An arginine on a loop of the target, an S24/S26 family peptidase from Bacillota, brings a positive charge to a site built mostly from strands, with contributions from loops and helix. The binder is a 117-residue nanobody.

Target sequence: MSKSTFEEVLAEKGTLIYTNVGDSMYPLIKPRDLLVIKRPELPLKRLDIPLYKRDSGQYVLHRILKVRKDDYLICGDNRVGTESGITDRHIIGVLTDIIRNGETISVYSTKNRIYAHLYCDFMPLKRVIFRIKQVFK

Starting nanobody: QLQLVESGGGLVQAGGSMRLSCAASGFDDGTEMGWHRQAPGKQRELVAKIIRDYIEYDDSVKGRFTISRDNTKNTVYLQMNSLKVEDTAVYYCAATVFTESGEYTYWGQGTQVTVSS

Co-folded model of the target and the binder:
């Protein structure tokens, strides 16, 4: 048995198939999806989806809302709380493709770019949608 | 218990075919299963891998080798056709389990494949 960190896999192979996500990137990422993570080309761009490692050691896969001078502002697609303080040194990789039911889906496809701008980038609308979802729970 | 047992290796003439089997107990379809090979004096290299409905091949074997999985028998196969002398190596079955902090890879003992001209 051998153990490899995700950053070691990416450094060696250039690509990581990642599967361990909760619901924080729903509906973009659904249960049983396989996630293609590639080496990052730093600095990352707005709406990119990094795999990053917090100072706590926790790995997280969320979306960049803004590229700021000293950090990235990040939020999960299925979340309203933002995260600050993530910098290039935290970035392990970037999500490029989703494999679902034998189909490879680019996260940069036209459909997914529209989704990202309308749903993720426009936080006032996202917050309204989340309030509606809470009412119907 | 997680266990990997390879079988099916041996001697074959160039141009021939051979099927390797890996009995893989304790793994589910979310586990990455794969075949690696190591020729004398070389590093171990990926040959093929499968996880759910995703399959990847090394370029040197694409079109000649086929990886498959029989979930009812918990067995992973590598069908090797049009074998070449350069395919001679020890072939290892591997299972990769993804955790919160990285991945763990379990290795079989390996089976020798020798391709003679």
């Amino acid at each position: 048995m051998s153990k490899s960190t995700f950053e070691e896999v990416l450094a060696e192979k250039g690509t990581l198939i990642y599967t361990n996500v909760g619901d924080s990137m729903y509906p973009l990422i659904k249960p049983r999806d396989l996630l293609v993570i590639k080496r990052p080309e730093l600095p990352l761009k707005r709406l990119d989806i990094p795999l990053y490692k917090r100072d706590s050691g926790q790995y997280v896969l969320h979306r960049i809302l803004k590229v700021r001078k000293d950090d990235y502002l990040i939020c999960g697609d299925n979340r309203v709380g933002t995260e600050s303080g993530i910098t290039d040194r935290h970035i392990i990789g970037v999500l490029t493709d989703i494999i679902r039911n034998g189909e490879t889906i680019s996260v940069y496809s036209t459909k997914n770019r529209i989704y990202a701008h309308l749903y993720c980038d426009f936080m006032p609308l996202k917050r309204v949608i989340f309030r509606i979802k809470q009412v119907f729970k | 218990q997680l266990q990997l047992v390879e079988s099916g290796g041996g001697l074959v003439q160039a141009g021939g075919s051979m099927r390797l089997s890996c009995a893989a107990s304790g793994f589910d379809d979310g586990t990455e299963m794969g075949w690696h090979r190591q020729a004398p004096g070389k590093q171990r290299e990926l040959v093929a891998k499968i996880i759910r409905d995703y399959i990847e091949y090394d370029d040197s074997v694409k079109g000649r080798f086929t990886i498959s999985r029989d979930n009812t028998k918990n067995t992973v196969y590598l069908q090797m056709n049009s074998l070449k002398v350069e395919d001679t190596a020890v072939y290892y079955c591997a299972a990769t389990v993804f955790t919160e902090s990285g991945e763990y890879t379990y290795w079989g003992q390996g089976t020798q494949v020798t391709v003679s001209s």

Every structure and binding effect here is computed, not measured. Numbering is sequential along each chain and follows no antibody scheme.

At the start, D29 in CDR1 forms a salt bridge with that arginine, target R32. In CDR2, I51, R52 and Y54 rest against target L34, R32 and I99 respectively. In CDR3, E103 and T105 make backbone hydrogen bonds with target S4 and S2.

The first candidate is I51V+T105I, and honestly, it looks like a large step backward in the prediction. Beforehand, binder I51 touches target L34 and binder T105 pairs with the backbone of target S2. The mutant cannot be placed reliably, so there are no new contacts to explain the drop, and neither substitution can be singled out.

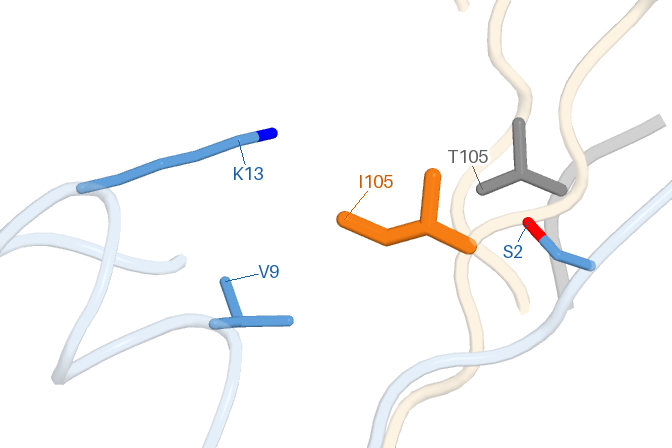
T105I near target S2, V9 and K13, with the old side chain gray, the new one orange and target residues blue. In every panel, a dashed line is a polar contact in that particular model; a bond that most other predictions lack is treated as absent in the text.

G102I — predicted call: far worse than the start. This CDR3 glycine only grazes target S4, T5 and F6, and with isoleucine no dependable binding mode emerges. The loop may need glycine's small size or backbone freedom here, both of which a branched side chain takes away.

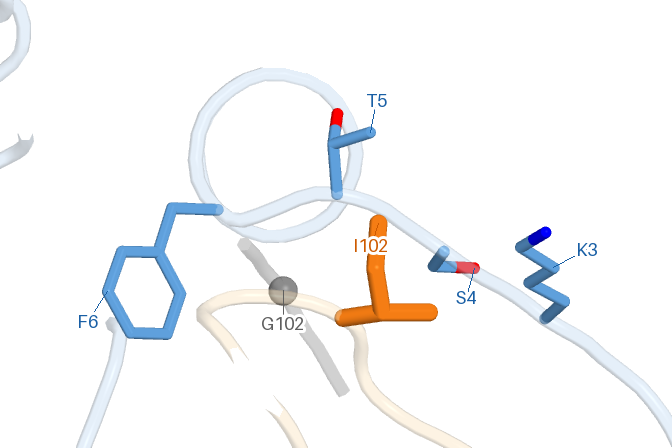
G102I beside target K3, S4, T5 and F6.

The T99N+S101D pair is predicted to compromise affinity for the target. Both CDR3 residues start with only light contact, T99 with target F6 and N20, and S101 with target T5, F6 and Y59. The mutant's placement is uncertain, leaving the loss unexplained. The start remains the running best.

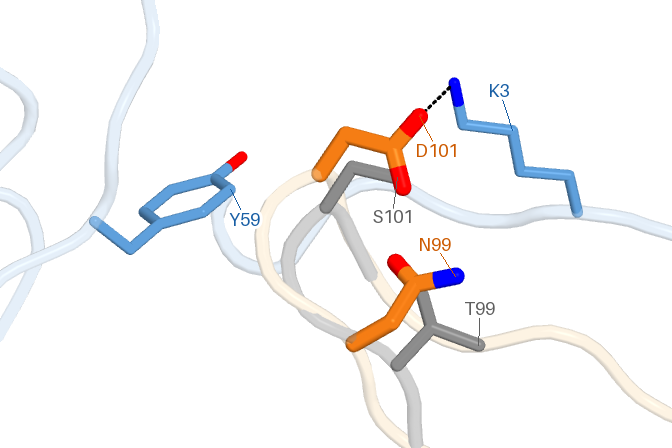
T99N+S101D with target K3 and Y59.

Entry — R52Y, binder against the target: a predicted improvement on the running best. Binder R52 hydrogen-bonds to the backbone of target R32, but also holds its positive charge close to that arginine's. Tyrosine gives up the bond and lies against target R32 and L34, so relief of repulsion plausibly outweighs the loss. Elsewhere, binder F98 gains contact with target Y18, and binder E100 gains hydrogen bonds to target Q58 and the Y59 backbone. R52Y is carried forward.

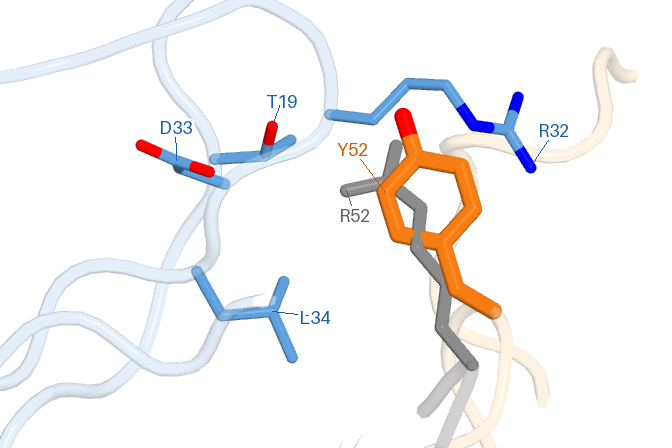
R52Y among target T19, R32, D33 and L34.

Should the binder also carry D29I+G30N, its affinity is expected to fall sharply. Isoleucine cannot make the salt bridge from D29 to target R32, and asparagine adds a side chain where G30 skims target T19. The lost charge pair is a reasonable suspect, but the substitutions come together and yield no trustworthy complex. Both are dropped.

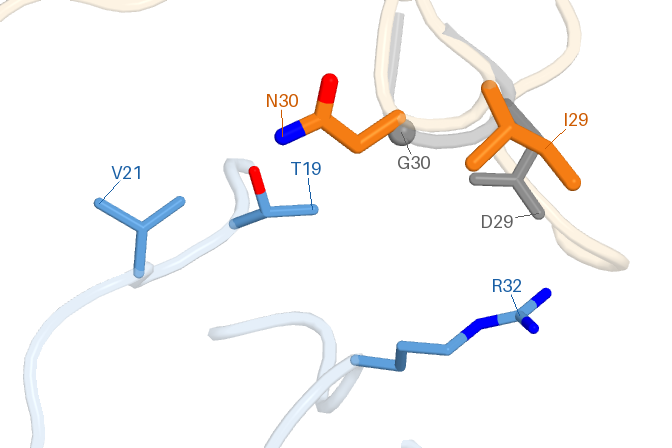
D29I+G30N near target T19, V21 and R32.

Annotation for E103S: predicted to be affinity-enhancing. The binder's glutamate leans on target S4 and pairs with it backbone to backbone. Serine keeps the pairing and adds a hydrogen bond to the S4 backbone, suggesting that a short hydroxyl side chain suits this spot better than a long acidic one. E103S joins R52Y in the running best.

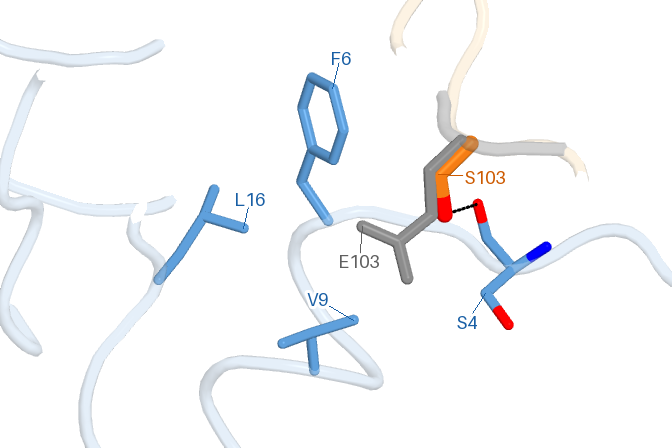
E103S with target S4, F6, V9 and L16.

The Y54H+S101D mutant looks like a step backward in the prediction. Binder Y54 covers target I17, L34 and I99, and the smaller, more polar histidine loses I17. Binder D101 forms a salt bridge with target K3, which serine hardly reaches. Thinner hydrophobic cover, the cost of stripping water from aspartate, or both could outweigh that bridge. Neither substitution stays.

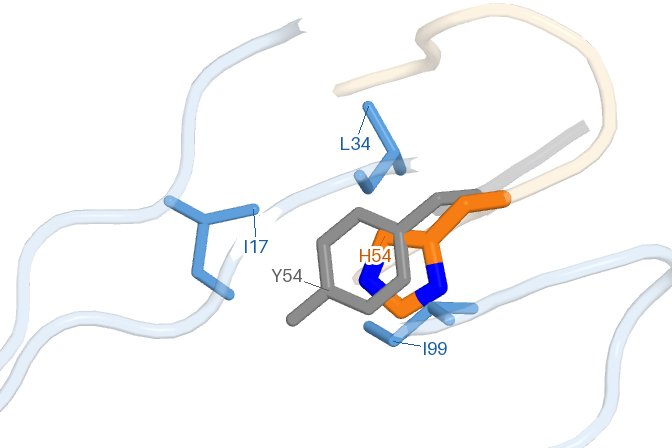
Y54H against target I17, L34 and I99.

S101Y+S103I — computed call: better. Where binder S101 makes only glancing contact, tyrosine lies along target G57 and Q58. Binder I103 gives up serine's extra hydrogen bond, keeps the backbone pairing with target S4, and meets the hydrophobic helix residues F6 and V9 of the target. Either added surface could account for the gain, and both substitutions are carried forward.

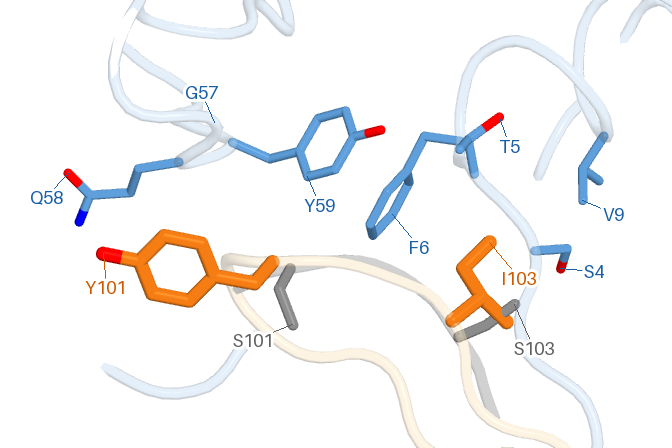
S101Y+S103I with target S4, F6, V9, G57 and Q58.

The I51L substitution is predicted to leave affinity about where it is. Leucine keeps isoleucine's contact with target L34 and extends to Y18 and T19. Binder Y52 also reaches target T19, but binder Y54 loses target I99. The gains and the loss may cancel, and the running best keeps I51.

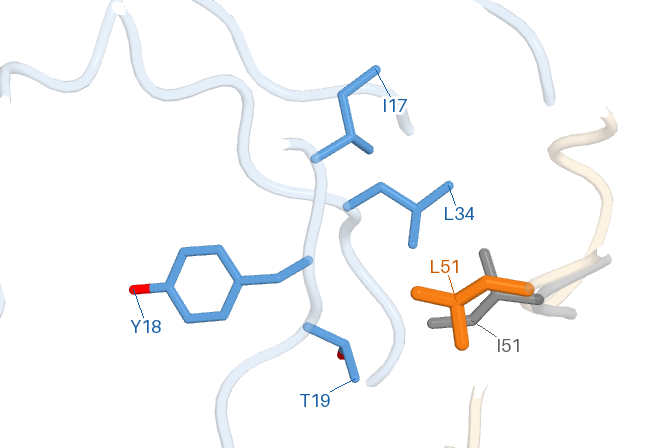
I51L beside target I17, Y18, T19 and L34.

Entry — G102D+T105L: a predicted regression from the running best. Binder D102 presses on target K3, which glycine merely brushes, while binder L105 preserves the backbone bond with target S2. Binder F98 and I103 pick up target L16 and T5 respectively, but framework W107 loses its hydrogen bond to target S2. That loss or the replacement of glycine may matter more than the added contact. The pair is set aside.

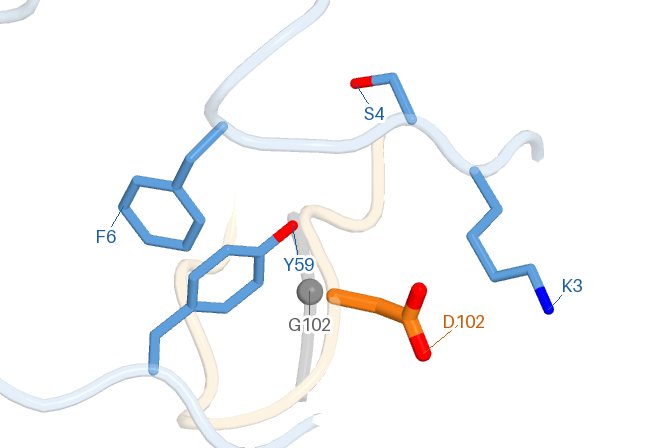
G102D near target K3, S4, F6 and Y59.

Should the binder carry F98T+G102M, its modelled affinity falls. Binder F98 sits against the aromatic target residues F6 and Y18, and threonine retains only F6. Binder M102 makes fuller contact than glycine, resting on target K3, S4 and T5. The missing ring and a less adaptable loop are both plausible causes, which this candidate cannot separate.

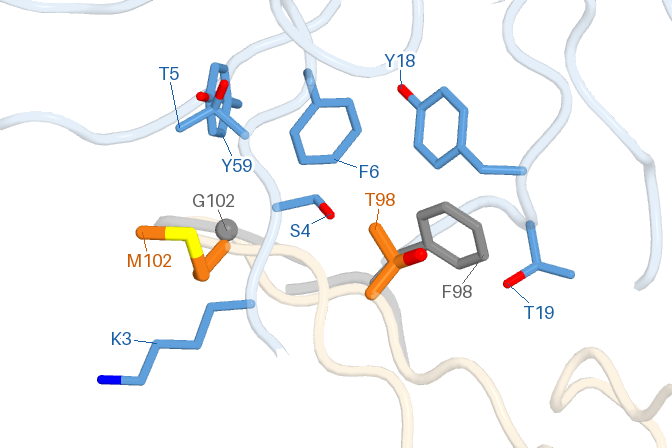
F98T+G102M with target K3, S4, T5, F6 and Y18.

Annotation for Y54F+I103T: predicted to be strongly affinity-reducing. Binder Y54, lying on target I17, L34 and I99, loses its hydroxyl, while binder I103, lying on target F6 and V9, becomes smaller and more polar. No convincing arrangement of the complex results. The size of the drop is unexplained, particularly as serine, also small and polar, serves at 103 in an earlier running best.

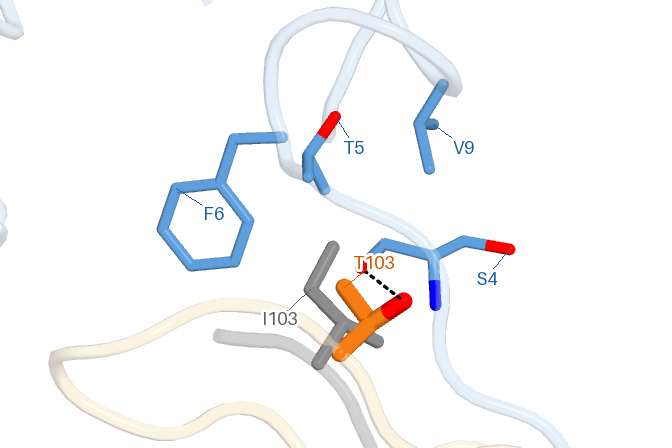
I103T beside target S4, T5, F6 and V9.

Honestly, the Y52V mutant looks like a wash in the prediction. In the running best the tyrosine rests on target R32, whereas valine touches target L34. Binder G30 and D53 gain hydrogen bonds to target T19 and the target's G102 backbone, and binder I51 reaches target Y18, but binder Y54 loses target L34 and I99. Since valine roughly matches tyrosine, the benefit of R52Y probably owes more to removing arginine than to adding a ring. Y52 stays.

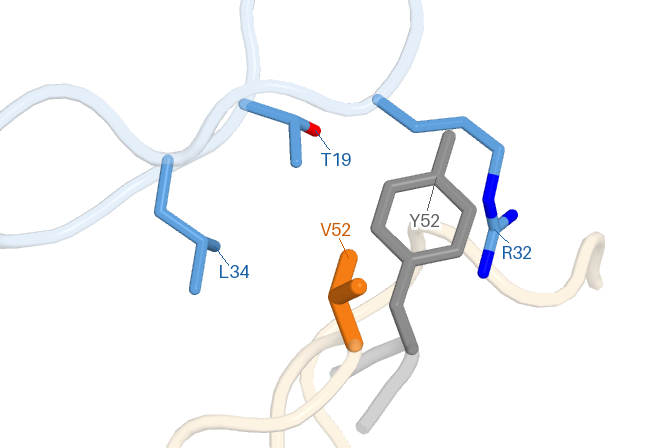
Y52V with target T19, R32 and L34.

F98S — predicted call: worse. Like threonine, serine keeps contact with target F6 and loses target Y18, and a new hydrogen bond from binder Y104 to target K3 does not make up the difference. This time the substitution stands alone, supporting the inference that the phenyl ring helps by spanning the target's aromatic side chains. F98 is retained.

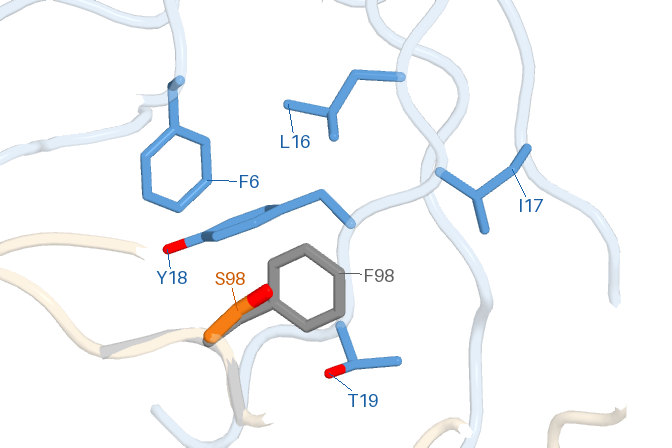
F98S among target F6, L16, I17, Y18 and T19.

The Y101W substitution leaves computed affinity about the same. Tryptophan lies on target G57 and Q58 just as tyrosine does, so its larger ring system appears to find nothing more to hold. The running best keeps Y101.

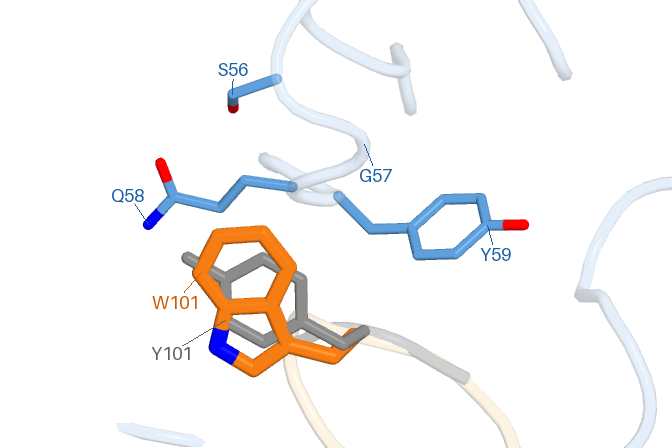
Y101W along target S56, G57, Q58 and Y59.

The best design overall is the start with R52Y+S101Y+E103I. It is predicted to bind far better than the start, and its interface is modelled with confidence.

Final sequence: QLQLVESGGGLVQAGGSMRLSCAASGFDDGTEMGWHRQAPGKQRELVAKIIYDYIEYDDSVKGRFTISRDNTKNTVYLQMNSLKVEDTAVYYCAATVFTEYGIYTYWGQGTQVTVSS

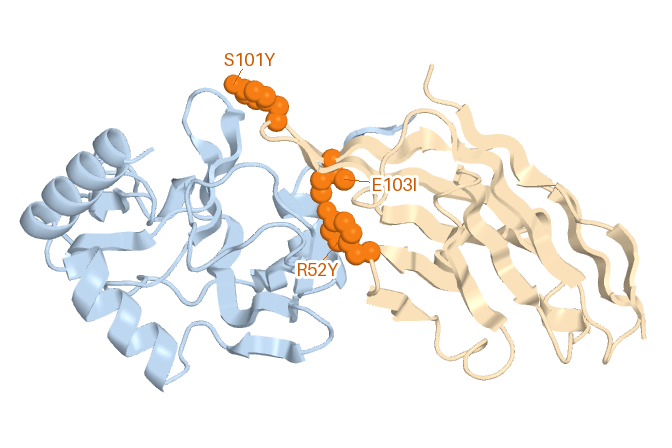
The whole final complex, with the target pale blue, the binder pale orange and the side chains of R52Y+S101Y+E103I as orange spheres.

Around target R32, the predictions favor an acidic partner at binder 29 and an uncharged residue at binder 52, where tyrosine and valine fare alike and arginine is best avoided. On the hydrophobic patch of target I17, L34 and I99, they favor isoleucine or leucine at binder 51 and tyrosine at 54. The evidence for D29 and Y54 comes only from contacts and paired substitutions.

In CDR3, the favored design pairs the backbones of binder 100, 103 and 105 with target Y59, S4 and S2. It places phenylalanine at 98 against target F6 and Y18, an aromatic residue at 101 along target G57 and Q58, and isoleucine at 103 against target F6 and V9, with the last two sharing the credit for their gain. Glycine is best kept at binder 102, since every candidate replacing it fares worse, although only isoleucine is tested alone. The predictions also disfavor small polar residues at binder 98 and, more tentatively, aspartate at 101, even when it forms a salt bridge.